# Mutating a nanobody against an acidic loop of dynein light chain

The site on the dynein light chain of *Panagrolaimus davidi* posed a problem of mixed chemistry. A helix ran into a loop where a tyrosine and a proline lay beside a cluster of glutamates. Covering the rings meant displacing water near the carboxylates, which is costly unless they gain new polar partners.

The target sequence was: MPKLYKLSEVRDGANAMSNGAKTQMSGEKFESAVRIIFEAIKIHSYPEEREWLEMCSRIRNEMKKLYPGSWHCIAYETKFYSIVESTSGDYMTVKLDDLYIELFRSH

The starting nanobody sequence was: QVQLVESGGGLVQAGDSLRLSCAASGRTDDLSYLGWFRQAPGKERERVASIRLKYDRIDYADSVKGRFTISRDNAKRTLYLQMNTLKPEDTAVYYCAAKDKEGDPYWGQGTQVTVSS

The predicted pose of the binder on its target:
């Protein structure tokens, strides 16, 4: 059964270095992103499985409502390395056990 | 809050049928998921059947397809599991599960089903 996380655990996961990357978001944007991710995991994690595409779509769409632009969300459960170009301070990476989420704005 | 209470479990013979019921009470208007799970001694809890209410998507475990049917009666706020052609390996505690649109899960106390050879 997919694990759920407390808000504090998601916040801690967003502060951790993940696969050589770290979160650039701070302040209200950071806290909003953490809350959005927390809620998306809770909403889209059923007892038997996660709805991966729907979870990522919700994270992206909720961020876009608060901070207009081109947002992207990637979630995975295996080690993965990425290089992305984000607008300044608009990158977040979250590690929750073997669940990884990247969130960033490109424009 | 949502409360879930299962009923209909018991001791039956292989090949028999049973129908489990799960009565839901409290704030049931905001549910997005209903399901039946089971747990046999020494095993992890597993999904038997589920309904995702947005599109009425129904899913079954492979081991029960064609034998078990999940259904609901919204007027009675009741979820059912019709279990036909029962086998000894269906012996377990059966749990009703729900999830609201905010993602909060709810579980019943469980009802024992025992299928003897």
């Amino acid at each position: 059964m997919p694990k759920l996380y407390k808000l504090s655990e998601v916040r801690d996961g967003a502060n951790a270095m993940s696969n050589g990357a770290k979160t650039q978001m701070s302040g209200e944007k950071f806290e909003s992103a953490v809350r959005i991710i927390f809620e998306a995991i809770k909403i889209h994690s059923y007892p038997e499985e996660r709805e991966w595409l729907e979870m990522c779509s919700r994270i992206r769409n909720e961020m876009k409502k608060l901070y207009p632009g081109s947002w992207h969300c990637i979630a995975y459960e295996t080690k993965f390395y990425s290089i992305v170009e984000s607008t300044s301070g608009d990158y977040m990476t979250v590690k929750l056990d073997d669940l990884y989420i990247e969130l960033f704005r490109s424009h | 809050q949502v409360q879930l209470v299962e009923s209909g479990g018991g001791l039956v013979q292989a090949g028999d049928s049973l129908r489990l019921s799960c009565a839901a009470s409290g704030r049931t208007d905001d549910l997005s998921y209903l399901g039946w799970f089971r747990q046999a001694p020494g095993k992890e809890r597993e999904r038997v059947a589920s309904i995702r209410l947005k599109y009425d998507r129904i899913d079954y475990a492979d081991s029960v397809k064609g034998r078990f049917t999940i259904s609901r009666d919204n007027a009675k706020r009741t979820l059912y599991l019709q279990m036909n052609t029962l086998k000894p390996e269906d012996t377990a505690v059966y749990y009703c599960a729900a999830k609201d649109k905010e993602g909060d899960p709810y579980w019943g106390q469980g009802t024992q089903v025992t299928v003897s050879s």

All structures and changes in binding described here were computed, not measured. Numbering runs sequentially along each chain rather than by an antibody scheme, and residues belong to the binder unless marked as the target's. Each mutant was built on, and compared with, the best design up to that point, termed the template.

## Arg52Gly

Arg52, in CDR2, lay against target Tyr46 and Glu49 and formed salt bridges with target Glu48 and Glu49. Its mutation to glycine probably left the binder binding far less tightly, according to the prediction. No reliable pose emerged, plausibly because a positive partner for the glutamates had been removed.

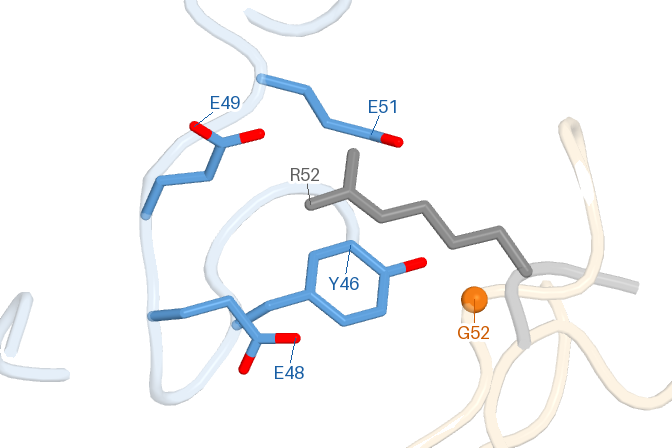
Arg52Gly is shown with the old side chain in gray, the new residue in orange, and target Tyr46, Glu48, Glu49 and Glu51 in blue. Only one of the repeated predictions is pictured each time, with dashes for its possible hydrogen bonds; the description keeps to bonds found in a majority of the models.

## Ser50Val

The binder was changed by Ser50Val, at a CDR2 serine that hydrogen-bonded to target Glu48. What followed for predicted binding was severe impairment. The mutant could not be placed with confidence. Valine has no hydroxyl, and a wholly nonpolar group may have been a poor neighbour for the carboxylate.

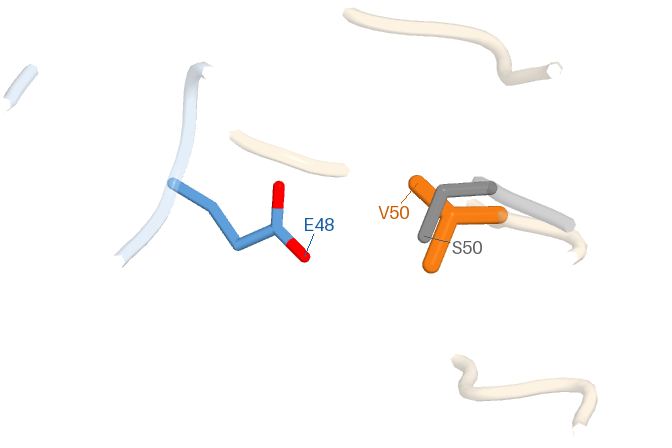
Ser50Val is shown beside target Glu48.

## Glu102Asp and Pro105Leu

In CDR3, Glu102 grazed target Lys42 and Ile43, while Pro105 made no lasting contact. Grafting Glu102Asp and Pro105Leu onto the template improved its modelled grip, and both were carried forward. Asp102 remained peripheral, whereas Leu105 settled against target Pro47. This added hydrophobic contact was a likely explanation, although neither mutation was tested alone.

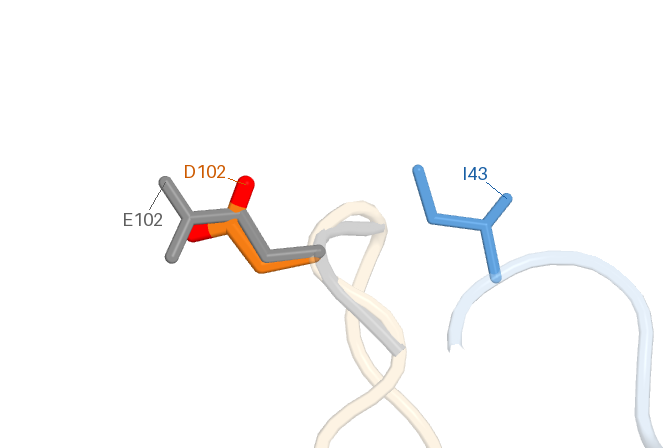
Glu102Asp is shown near target Ile43.

## Tyr33Asn

Tyr33, in CDR1, rested on target Tyr46, Pro47 and Glu48 and hydrogen-bonded to that glutamate. Against the target, the Tyr33Asn mutant was predicted to perform far worse than the template. Its position was left uncertain. Asparagine was presumably too short to cover the rings and reach the carboxylate.

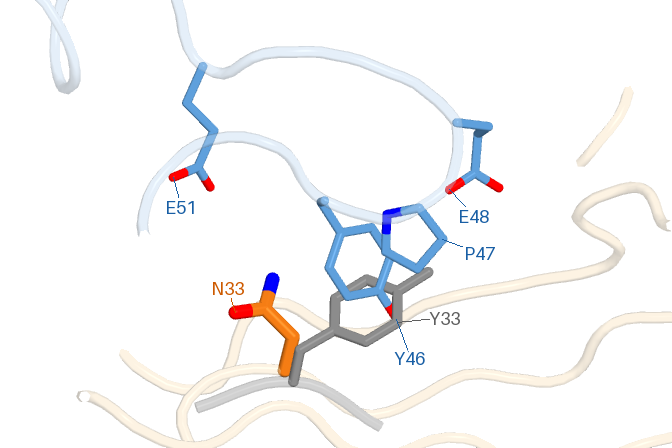
Tyr33Asn is shown with target Tyr46, Pro47, Glu48 and Glu51.

## Arg52Asn

In the current template, Arg52 lay against target Tyr46, Glu49 and Glu51 and paired its charge with target Glu48, Glu49 and Glu51. In the Arg52Asn mutant, the binder's computed hold was weaker. Asn52 only brushed target Tyr46 and Glu51, and framework Arg47 lost its salt bridge to target Glu48. A short, neutral amide apparently could not replace arginine's reach and charge.

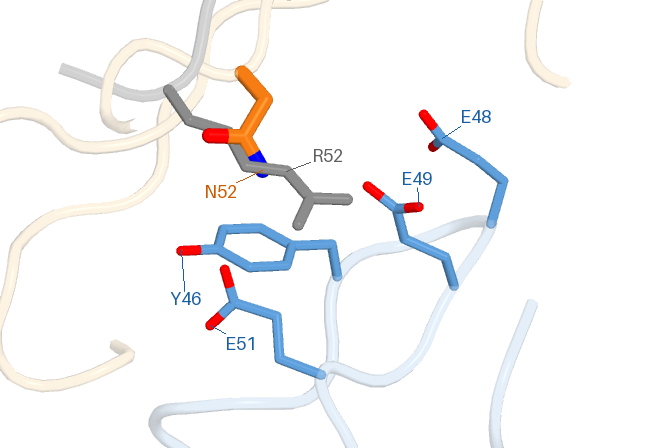
Arg52Asn is shown with target Tyr46, Glu48, Glu49 and Glu51.

## Asp102Tyr

Asp102 made only glancing contact with target Lys42 and Ile43. Mutating it to tyrosine probably left binding just as tight in the model, and the template was kept. The ring engaged those residues no more closely, suggesting that this position lay at the margin of the interface.

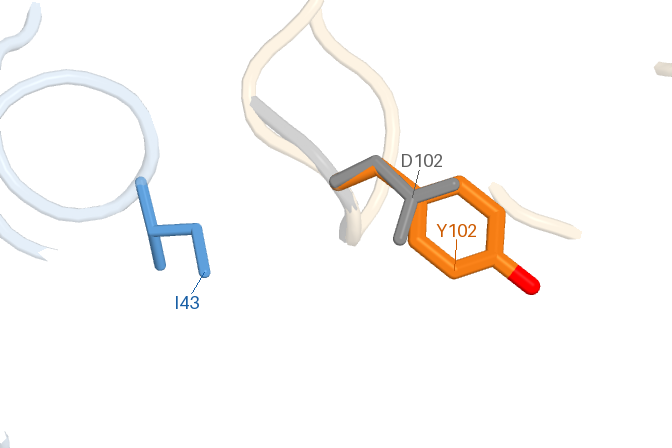
Asp102Tyr is shown near target Ile43.

## Ser50Thr

The binder was changed by Ser50Thr, at a serine that now only skimmed target Glu48. The predicted consequence was enhanced binding, and this mutant became the template. Thr50 touched the glutamate just as lightly, while Arg47 lost its salt bridge to target Glu48 and Arg52 its packing against target Glu49. These contacts did not explain the gain. Since threonine resembles valine in shape, however, their contrasting outcomes suggested that the hydroxyl mattered.

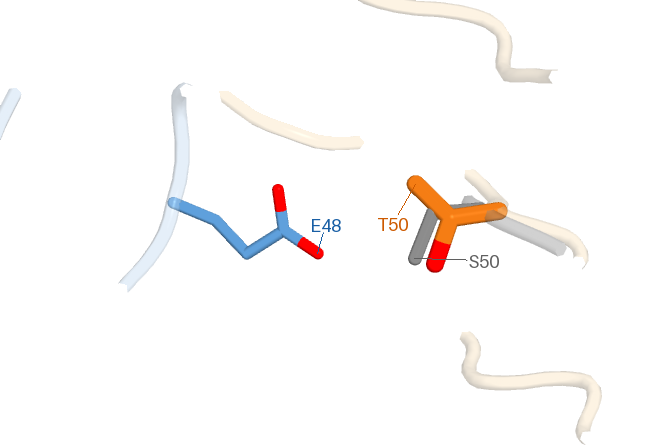
Ser50Thr is shown beside target Glu48.

## Lys101Asn

Lys101, in CDR3, scarcely reached target Ile43. Grafting Lys101Asn onto the template left its predicted grip essentially unchanged, and the mutation was not retained. Asn101 was similarly remote, so the lysine's charge seemed to contribute little.

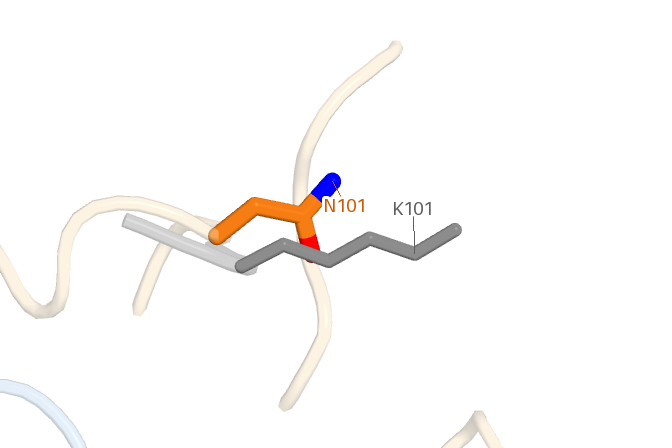
Lys101Asn is shown with no target residue close enough to be drawn.

## Tyr33Gly and Asp104Arg

Tyr33 still covered target Tyr46, Pro47 and Glu48, hydrogen-bonding to the last, and Asp104 in CDR3 formed a salt bridge with target Lys42. The mutant carrying Tyr33Gly and Asp104Arg performed far worse than the template in the prediction. No dependable complex was obtained. Removing the ring, setting a positive charge opposite the target lysine, or both could have been responsible.

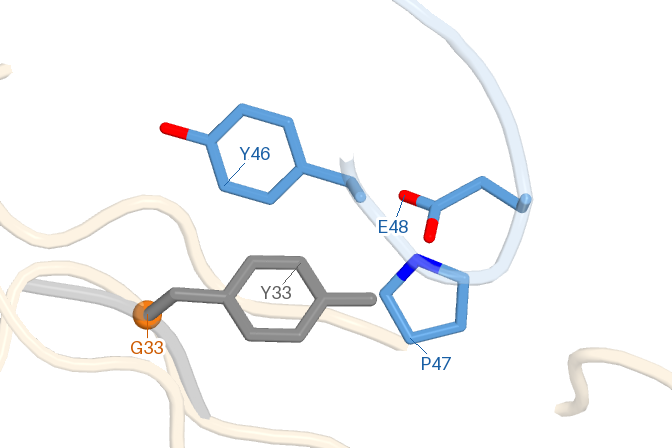
Tyr33Gly is shown with target Tyr46, Pro47 and Glu48, with the mutant laid onto the earlier design's pose.

## Tyr33Phe and Arg52Thr

Tyr33 and Arg52 both contacted target Tyr46 and Glu48, with the tyrosine also covering target Pro47 and the arginine pairing with target Glu49 and Glu51. In the mutant combining Tyr33Phe and Arg52Thr, the binder's expected hold was much weaker.

Phe33 stayed on target Tyr46 and Pro47 without the hydrogen bond, and Thr52 met target Tyr46 without any salt bridge. Lys54 gained a salt bridge to target Glu51, and Tyr55 packed against and hydrogen-bonded to the same residue. Meanwhile, Leu105 left target Pro47, and framework Trp107 left target Met1 and Pro47. The new contacts apparently could not offset these losses, which could not be apportioned between the mutations.

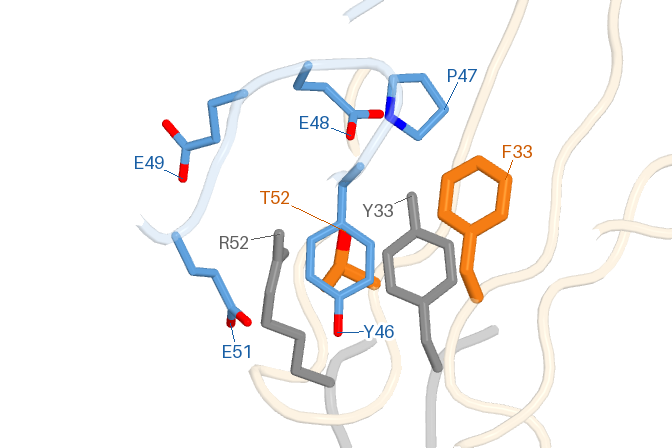
Tyr33Phe and Arg52Thr are shown with target Tyr46, Pro47, Glu48, Glu49 and Glu51.

## Tyr33Trp and Asp102Ser

Tyr33 spanned target Tyr46 to Glu48, while Asp102 grazed target Lys42 and Ile43. Together, Tyr33Trp and Asp102Ser probably left the binder binding less tightly, as modelled. Trp33 kept the contacts with both target rings and the hydrogen bond to target Glu48, and Ser102 stayed peripheral. Thr50 gained a hydrogen bond to target Glu48 and Arg52 regained packing against target Glu49, but Leu105 and Trp107 lost target Pro47, and Trp107 also lost target Met1. The bulkier indole may have shifted the binder away from these hydrophobic contacts, though its effect was not isolated.

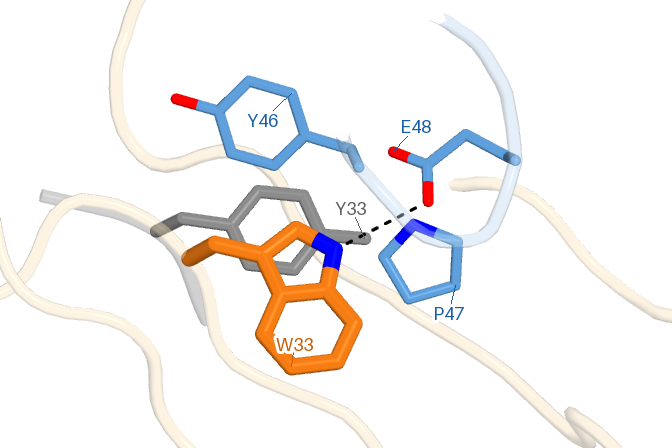
Tyr33Trp is shown with target Tyr46, Pro47 and Glu48.

## Asp100Asn and Asp102Ser

The binder was changed in CDR3 by Asp100Asn and Asp102Ser. Asp100 had no persistent partner on the target, and Asp102 only brushed target Lys42 and Ile43. What followed was a predicted enhancement of binding, and both mutations entered the template. Contacts at both positions were unchanged and offered no explanation. Shedding negative charge may have eased repulsion from the acidic site, although removing the charge at position 102 with tyrosine had brought no gain.

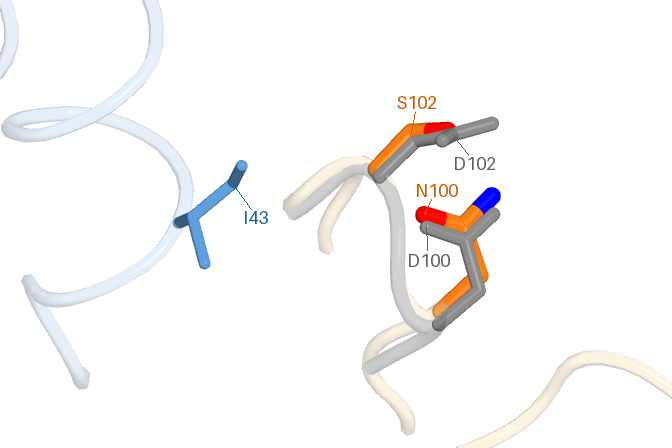
Asp100Asn and Asp102Ser are shown with target Ile43.

## Gly103Tyr and Asp104Thr

Gly103, in CDR3, lightly touched target Lys42 and Ile43, next to the salt bridge between Asp104 and target Lys42. Grafting Gly103Tyr and Asp104Thr onto the template greatly loosened its computed grip. Tyr103 lay against both target residues, but Thr104 found no stable partner and Lys99 lost its packing against target Ile43. Loss of the salt bridge was a plausible cause, as was loss of the glycine's flexibility.

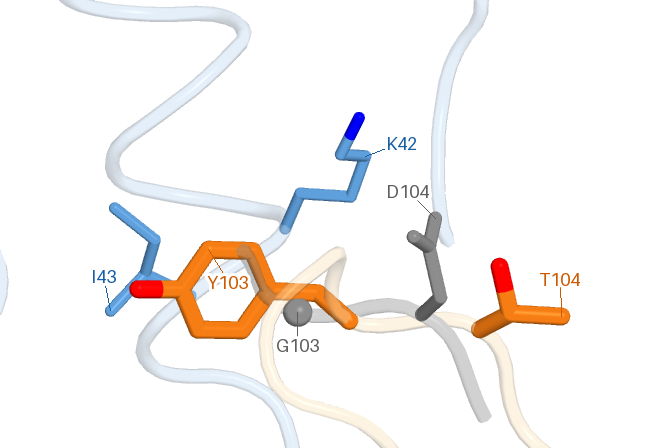
Gly103Tyr and Asp104Thr are shown with target Lys42 and Ile43.

## Lys99Asn and Ser102Ala

Lys99, in CDR3, hydrogen-bonded to the backbone of target Lys42, Ile43 and Ser45 and lay along target Ile43 and Tyr46. Ser102 skimmed target Lys42 and Ile43. The mutant with Lys99Asn and Ser102Ala was predicted to perform far worse than the template. Asn99 retained only the contact with target Tyr46, while Ala102 remained marginal. Given the earlier tolerance at position 102, the lost bonds at the end of the target helix were the likelier cause.

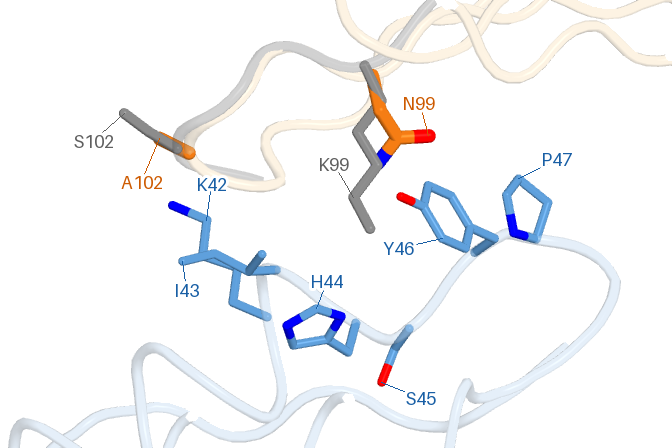
Lys99Asn and Ser102Ala are shown with target Lys42, Ile43, His44, Ser45, Tyr46 and Pro47.

## Leu105His

Leu105 rested against target Pro47. In the Leu105His mutant, the binder's modelled hold was weaker. His105 nevertheless kept that contact, reached target Leu4 and hydrogen-bonded to the backbone of target Ser45. The contacts therefore did not account for the result, although burying a polar imidazole may have cost more than they returned.

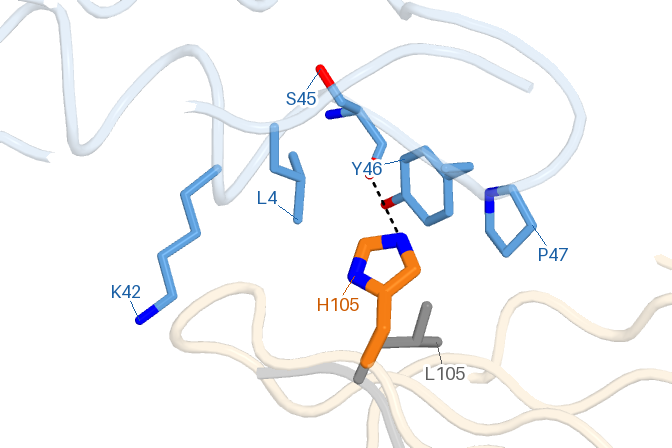
Leu105His is shown with target Leu4, Lys42, Ser45, Tyr46 and Pro47.

## Lys99His and Leu105Pro

Lys99 bonded to the backbone at the end of the target helix and lay along target Ile43 and Tyr46, while Leu105 covered target Pro47. By prediction, Lys99His with Leu105Pro probably left the binder binding far less tightly. His99 touched only target Tyr46, and the restored Pro105 made no sustained contact. The missing hydrogen bonds and hydrophobic packing may both have contributed.

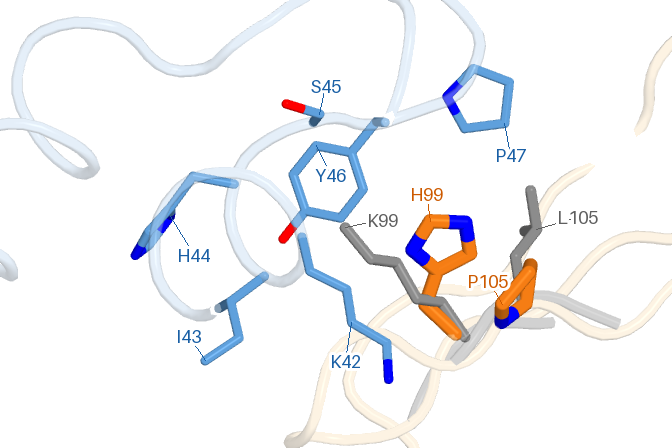
Lys99His and Leu105Pro are shown with target Lys42, Ile43, His44, Ser45, Tyr46 and Pro47.

## The design carrying Ser50Thr, Asp100Asn, Glu102Ser and Pro105Leu

The best design overall carried Ser50Thr, Asp100Asn, Glu102Ser (by way of aspartate) and Pro105Leu. It was predicted to bind far better than the starting nanobody, and its interface was modelled with moderate confidence.

Its sequence was: QVQLVESGGGLVQAGDSLRLSCAASGRTDDLSYLGWFRQAPGKERERVATIRLKYDRIDYADSVKGRFTISRDNAKRTLYLQMNTLKPEDTAVYYCAAKNKSGDLYWGQGTQVTVSS

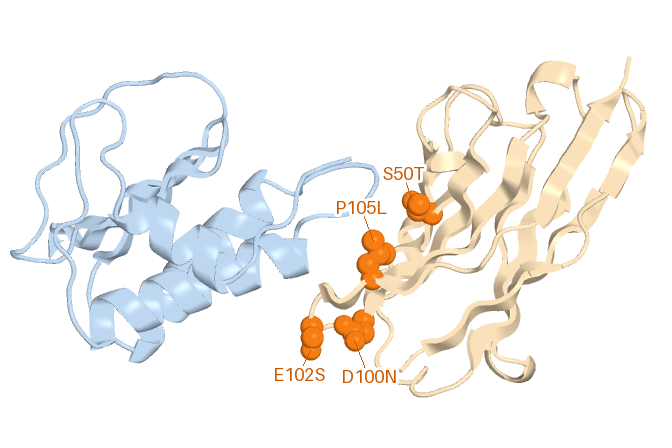
The final complex is shown with the target in pale blue, the binder in pale orange, and side chains that differ from the start as orange spheres.

The predictions favored a binder that met the target's rings and charges together. Position 33 was best served by tyrosine, which covered target Tyr46 and Pro47 while hydrogen-bonding to target Glu48. Long, positive side chains were preferred at position 52, where arginine engaged the target glutamates, and at position 99, where lysine bonded to the target backbone. A small hydroxyl-bearing threonine suited position 50, a nonpolar leucine suited position 105, and an acid opposite target Lys42 appeared useful at position 104. Phe37, Arg45, Arg47, Arg57 and Trp107 completed the interface but were never varied.

Positions 100 to 102 tolerated change, and neutral polar residues at 100 and 102 were favored as a pair. The predictions argued against shortening or neutralizing Arg52, removing the hydroxyl at position 50, or placing histidine at position 105. They also disfavored every mutant that replaced Tyr33, Lys99 or Asp104, although the last two were only ever changed alongside another residue.